The starting design was a 68-residue minibinder, a loop followed by two helices, set against a CopC domain-containing protein from Gammaproteobacteria. All structures and outcomes here were predicted by a model and may not reflect real binding.

Target sequence: MFTAWRLSVVNFRKLLAAASLVSLLASCSAANNYTPLLNSEPGAGEIITERTPRTLRLFYAALPDVDNSELTLTGPEGDYSLRGLHTMGADDLMVEIYQPALTNGSYTVKWKTRVEGDSAIYAGQYSFDVAIPE

Starting binder: PPELPYPLPPDLDPDEYEEYEERMWYYYLEILERLEAIPPDSPRAKELRERAEYYYELYRRYRRARRQ

The predicted pose of the binder on its target:
């Protein structure tokens, strides 16, 4: 009984977690490069079909240094402004996507941060698509 | 950067106002849950309380905008 309900709802959440885990494993196998990024919302490779996202949220292996972190978003309209970079206390960075309005197309997030307990500065990028039916 | 909390996004449809009202409420609750797990006098707790107030105020602003 629980399994049937949980699989339907949990499938989306587990798919997002699994996609993040696969991304991490791919990073570890490519020339011993380490990344502290564990997953994101929108996720790497996600195709969004229901509503344009209004936030980016990036989850790290440890608490990121928010004040010295950088995030950028690029897409069909060029550079998108982001505002209000912060943490929810979940070893994360979160930011509002402000303007211009997002349209269908491909988006690239670039990030740079340092995480607690590690003096190195890490950088990376990932992409997601927006493909909302009319 | 604008003062916090930020102005609401322009051009939301009615369903977006309701969705964001709910989302701000759940972000607020998420922070409250995390606060229960950390020392209340810690600098991290202070920062999270300030963020919780931010999301609570956004929740109220979305709620007011939805009802107009």
């Amino acid at each position: 009984m629980f399994t049937a309900w949980r699989l339907s709802v949990v499938n989306f959440r587990k798919l997002l977690a699994a996609a993040s885990l696969v991304s991490l494993l791919a990073s570890c196998s490519a020339a011993n490069n380490y990344t502290p990024l564990l997953n994101s919302e929108p996720g790497a490779g996600e195709i969004i079909t229901e509503r344009t996202p209004r936030t980016l949220r990036l989850f790290y292996a440890a608490l990121p240094d928010v004040d010295n972190s950088e995030l950028t978003l690029t897409g069909p309209e060029g550079d998108y402004s982001l505002r209000g970079l912060h943490t929810m206390g979940a070893d994360d960075l979160m930011v509002e996507i402000y303007q211009p309005a997002l349209t269908n197309g491909s988006y690239t997030v670039k990030w740079k941060t340092r995480v607690e307990g590690d003096s190195a500065i890490y950088a990376g990028q990932y992409s997601f698509d927006v493909a909302i039916p009319e | 950067p604008p003062e916090l909390p930020y102005p609401l996004p322009p051009d939301l449809d009615p369903d977006e106002y309701e969705e964001y009202e709910e989302r701000m409420w759940y972000y607020y609750l998420e922070i409250l849950e995390r606060l229960e797990a950390i020392p209340p006098d810690s600098p991290r707790a202070k920062e999270l309380r300030e963020r919780a107030e931010y999301y609570y105020e956004l929740y109220r602003r979305y709620r007011r905008a939805r009802r107009q």

Residues belong to the binder unless marked as the target's. The loop lay along target R83 and R54. D13, E16, E19 and E30 formed salt bridges with the target's arginines R51, R54 and R57. Y27, I31 and Y55 gathered around target M88, while the binder's own R51 and Y55 met target H86.

## Variant 1

Introduced into the starting design, the first reference, Y6→D + R44→Q severely compromised predicted affinity. Y6 had rested against target R83, and R44 had grazed target L63. The variant could not be placed reliably, so neither change could be singled out.

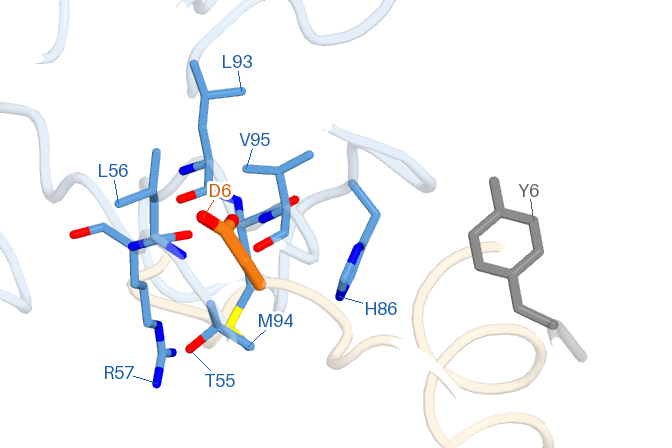
Y6→D overlaid on the reference pose near target T55, H86 and M94, with the old side chain gray, the new one orange and target residues blue. Only one of the repeated predictions is pictured each time, with dashes for its possible hydrogen bonds; the description keeps to bonds found in a majority of the models.

## Variant 2

Carrying L12→V + E19→N + Y27→F + R44→E, the binder was predicted to attach far less firmly. No dependable complex emerged. Removing the charge that paired E19 with target R51 may have contributed, but the four changes were not separable.

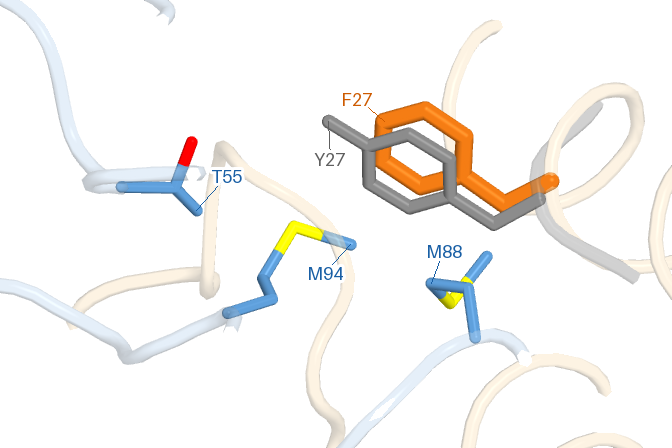
Y27→F overlaid on the reference pose beside target T55, M88 and M94.

## Variant 3

With Y6→W, the modelled binder gripped the target about the same. Tryptophan did not keep the tyrosine's contact with target R83, but neighbouring P7 settled against that arginine, perhaps compensating. The change was not kept.

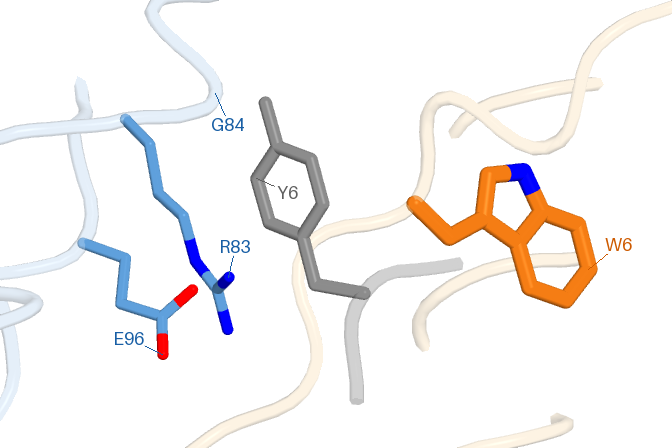
Y6→W near target R83, G84 and E96.

## Variant 4

L48→N made predicted binding weaker. Leucine, on the second helix, had brushed target T87, M88 and G89, whereas asparagine brushed only the methionine. A polar amide probably suited the edge of this nonpolar contact less well.

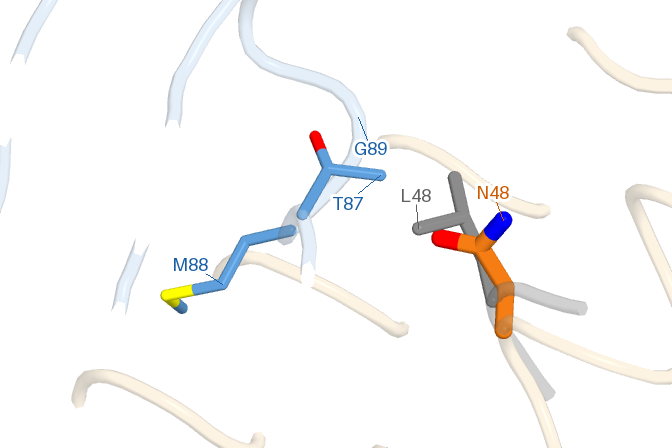
L48→N beside target T87, M88 and G89.

## Variant 5

I31→F left the design a much weaker binder in the prediction. Isoleucine had sat against target M88 from the first helix, and with phenylalanine no reliable placement was found. Since both are hydrophobic, the ring's size or shape was the likely problem.

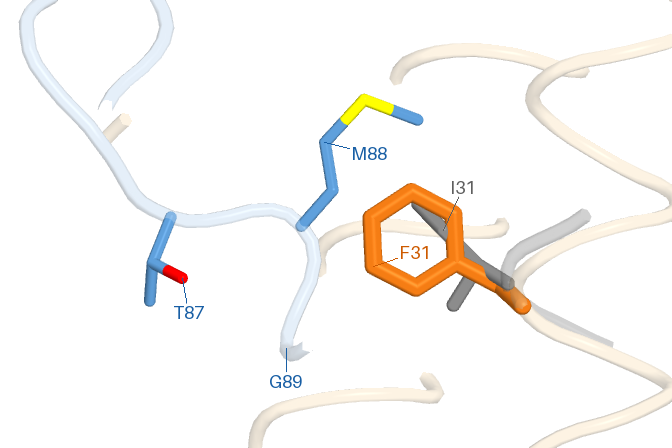
I31→F near target T87, M88 and G89.

## Variant 6

Introduced together, Y6→A + I31→K + R44→F + R51→Y gave a greatly reduced computed affinity. The binder had no trustworthy position on the target. Putting a charge where I31 had met target M88 was one plausible cause, though the other changes could also have mattered.

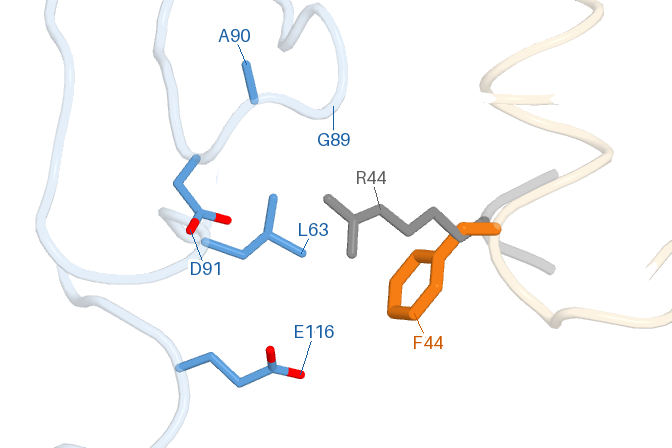
R44→F overlaid on the reference pose near target L63, A90 and E116.

## Variant 7

Carrying Y27→W + R34→W, the binder was expected to hold on far less firmly. Y27 had covered target M88 and M94, while R34 had lain along target G89 and A90, hydrogen bonding to the glycine backbone. No convincing complex formed, possibly because these sites could not accommodate two bulky indoles.

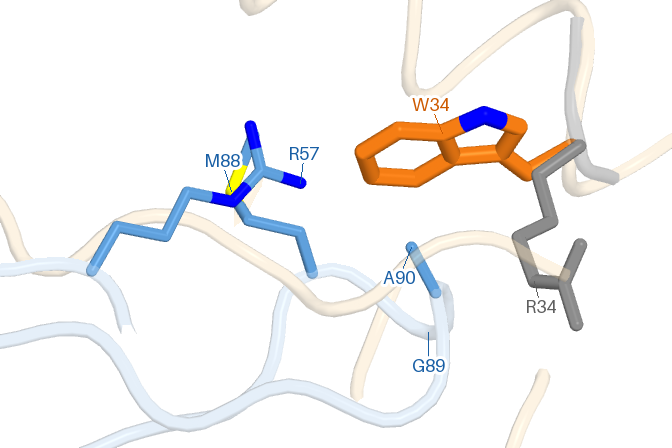
R34→W overlaid on the reference pose near target R57, G89 and A90.

## Variant 8

With Y6→E + L12→E + D15→Y + Y27→L, the binder's predicted grip was worse. L27 still met target M88 and M94, and E6 made a backbone hydrogen bond to target R83 in place of the tyrosine's packing. E12 lost a faint contact with target R54. Other contacts appeared, including a hydrogen bond from R23 to target T55, so the interface offered no clear explanation.

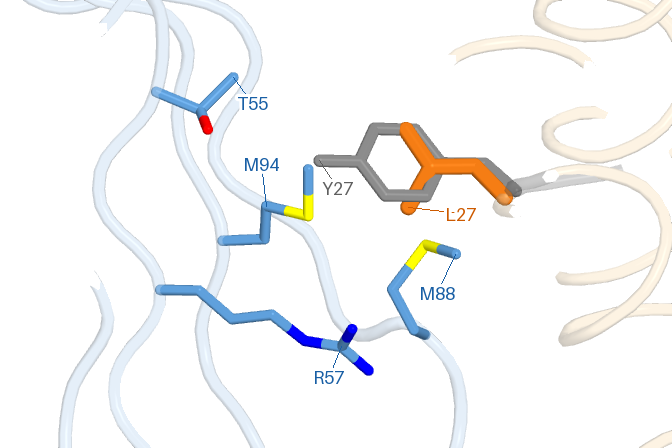
Y27→L among target T55, R57, M88 and M94.

## Variant 9

R51→W in the binder made predicted binding much stronger. Arginine had leaned on target H86 alone, whereas tryptophan covered target G84 as well. A broad, neutral ring probably suited the histidine and exposed glycine backbone, and shedding a positive charge may have helped on this arginine-rich face. L48 closed onto target M88, and P2 reached target R83 and G84 as Y6 let go. This variant replaced the starting design as the reference.

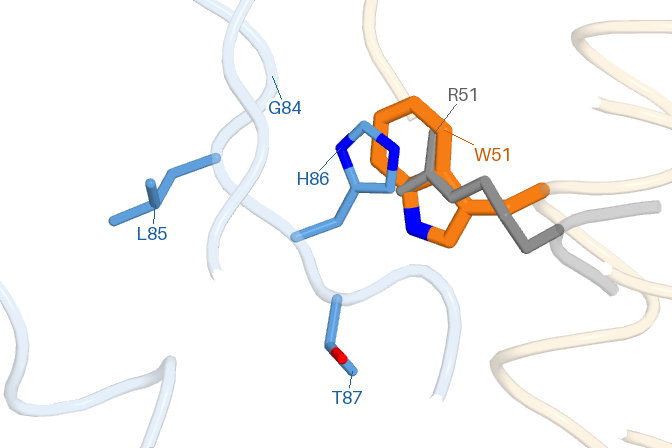
Binder R51→W beside target G84, L85, H86 and T87.

## Variant 10

E19→Y + Y55→G left an about equally good binder in the model. Y19 stayed against target R51 without the salt bridge, and glycine gave up the contacts of Y55 with target H86 and M88. A new hydrogen bond from Y27 to target H86 may have offset the losses. The reference stood.

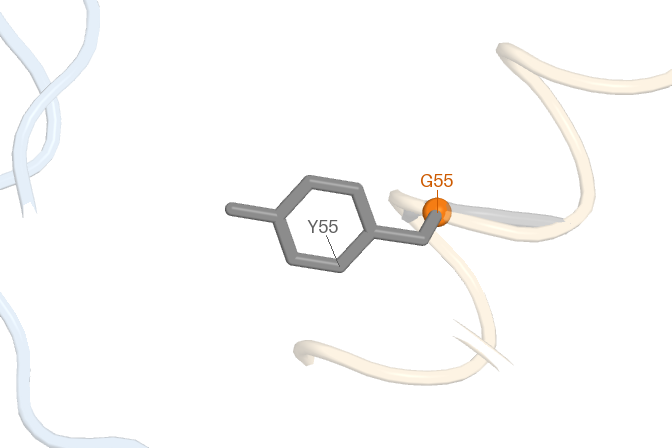
Y55→G with the old binder overlaid on the new pose and no target residue close enough to draw.

## Variant 11

Introduced into the reference, Y54→Q compromised predicted affinity. The tyrosine had hydrogen bonded to target E96, while glutamine found no lasting partner. The binder shifted, with P2 leaving target R83 and G84 and Y6 moving onto target E96. The cost may have come from this rearrangement as much as from the lost bond.

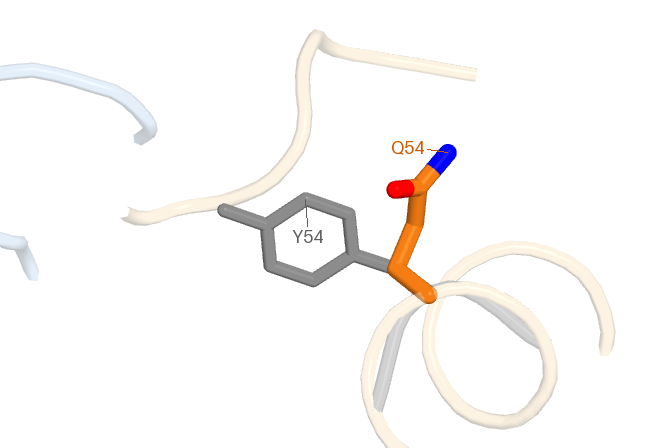
Y54→Q with the old binder overlaid on the new pose and no target residue within drawing range.

## Variant 12

Carrying D13→N + E47→Y, the binder was predicted to attach more firmly. Position 13 had no stable contact before or after. Y47, unlike the glutamate, lay against target T87 and hydrogen bonded to its backbone, making it the likelier contributor, though it was not tested alone. R44 gained a salt bridge to target E116, while P2 lost target R83 and Y54 lost its bond to target E96. Both changes entered the reference.

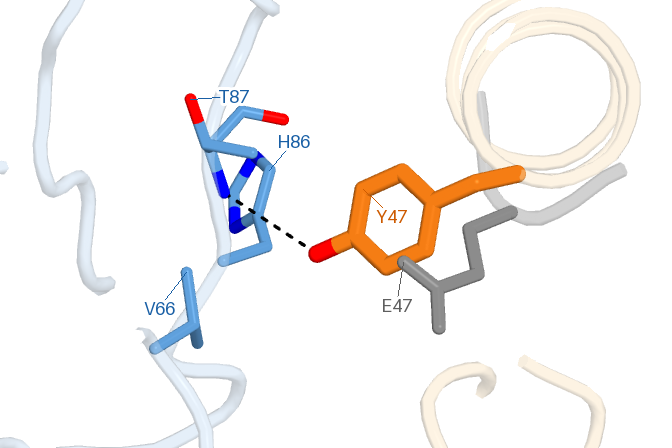
E47→Y near target V66, H86 and T87.

## Variant 13

With Y27→V + E30→W + L48→F + W51→Q, the modelled binder gripped far worse. It could no longer be positioned with confidence. The changes removed the E30 salt bridge to target R57 and the ring over target G84 and H86, and reshaped two contacts with target M88. Any of these could have been costly.

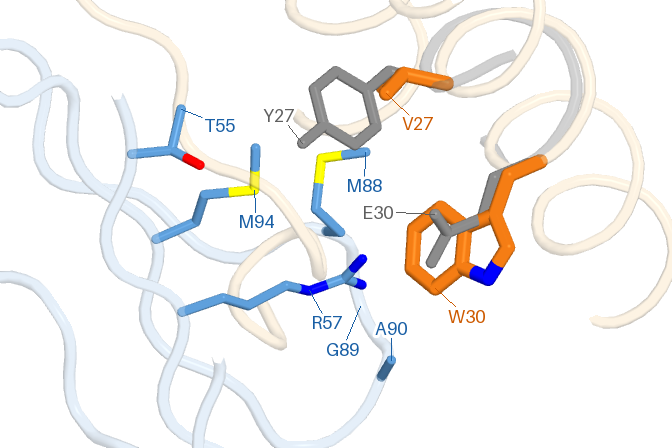
Y27→V + E30→W overlaid on the reference pose near target R57, M88 and M94.

## Variant 14

P9→A + Y55→V made computed binding much weaker. A9 only skimmed the target, much as proline had. Valine lost the tyrosine's hydrogen bond to target H86 and its packing against target H86 and M88. Glycine had been tolerated here in another background, so lost contacts seemed an incomplete explanation. Valine's branched shape or the loss of the stiff proline may have played a part.

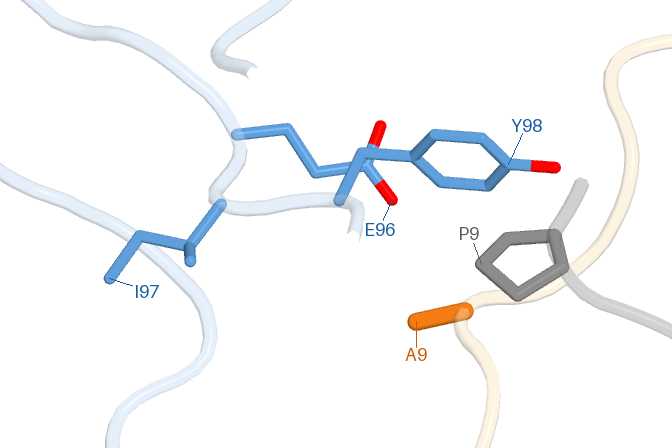
P9→A near target E96, I97 and Y98, with the old binder overlaid on the new pose.

## Variant 15

L4→F + D11→G + Y20→M + Y27→F left the design about as good a binder by prediction. Positions 4 and 11 stayed off the interface, M20 kept the contact with target R54, and F27 kept target M88 and M94. Neither tyrosine hydroxyl therefore seemed essential. R23 gained a hydrogen bond to target T55, and R44 lost its bridge to target E116. The reference was unchanged.

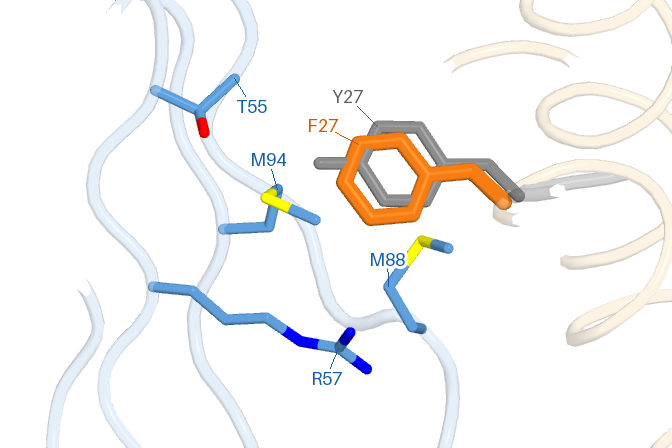
Y27→F beside target T55, R57, M88 and M94.

## Variant 16

Introduced as a pair, I31→L + Y55→F roughly conserved predicted affinity. Leucine met target M88 as isoleucine had, suggesting room for an aliphatic side chain of that size. F55 lost the hydrogen bond to target H86 but kept its packing and reached target M94. Elsewhere, hydrogen bonds were gained and salt bridges lost. Neither change was carried forward.

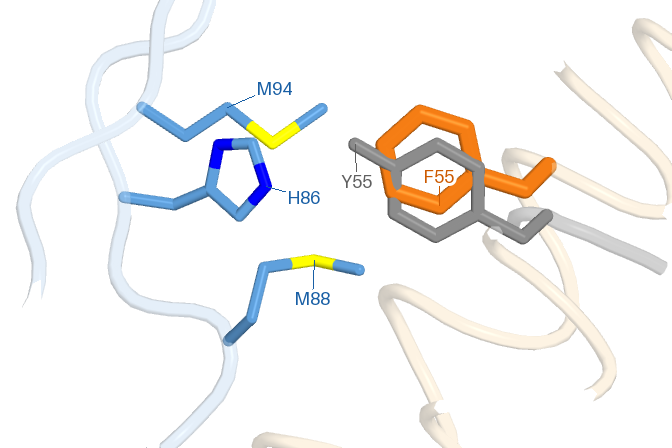
Y55→F beside target H86, M88 and M94.

## Variant 17

Carrying P5→D + P7→N + P9→K + Y27→F, the binder was expected to attach more firmly. D5 formed a salt bridge with target R83 where proline had made no stable contact, and N7 preserved the backbone hydrogen bond to that arginine. K9 lay against target Y98 and bonded to its backbone. F27 added target T55 to its contacts, and E19 and R23 engaged target R54, although Y55 left target M88. Better anchoring of the loop plausibly explained the gain, but no change was isolated. This became the reference.

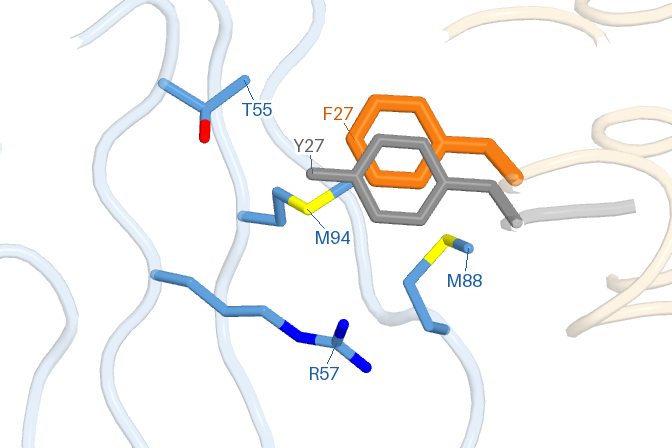
Y27→F among target T55, R57, M88 and M94.

## The resulting design

Variant 17 was the best overall, with far stronger predicted binding than the start. It carried P5→D + P7→N + P9→K + D13→N + Y27→F + E47→Y + R51→W.

Final binder: PPELDYNLKPDLNPDEYEEYEERMWYFYLEILERLEAIPPDSPRAKYLREWAEYYYELYRRYRRARRQ

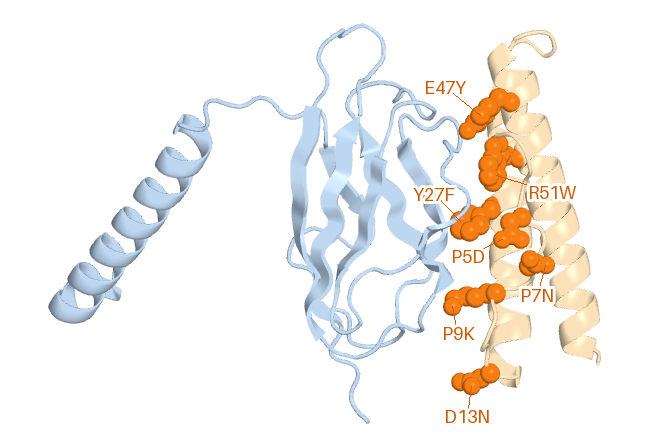
The whole final complex, with the target pale blue, the binder pale orange and side chains that differ from the start as orange spheres.

The predictions favored a nonpolar core around target M88 and M94, made of phenylalanine or tyrosine at binder position 27, isoleucine or leucine at 31, and leucine at 48. Next to it they favored aromatic rings along target G84, H86 and T87. W51 had the clearest support, as the only improvement made by a single change. Y47 arrived in a successful pair, and position 55 accepted tyrosine or phenylalanine.

Around that core, the favored design matched the target's arginines with acids: D5 with target R83, E16 and E19 with target R54, E19 also with target R51, and E30 with target R57. K9, R34 and Y47 added hydrogen bonds to the target backbone. Some individual salt bridges could be lost without a predicted penalty.

The predictions argued against phenylalanine at 31, asparagine at 48 and glutamine at 54. Less certainly, because they came with other changes, they also disfavored lysine at 31, valine at 55, and tryptophan at 27, 30 or 34.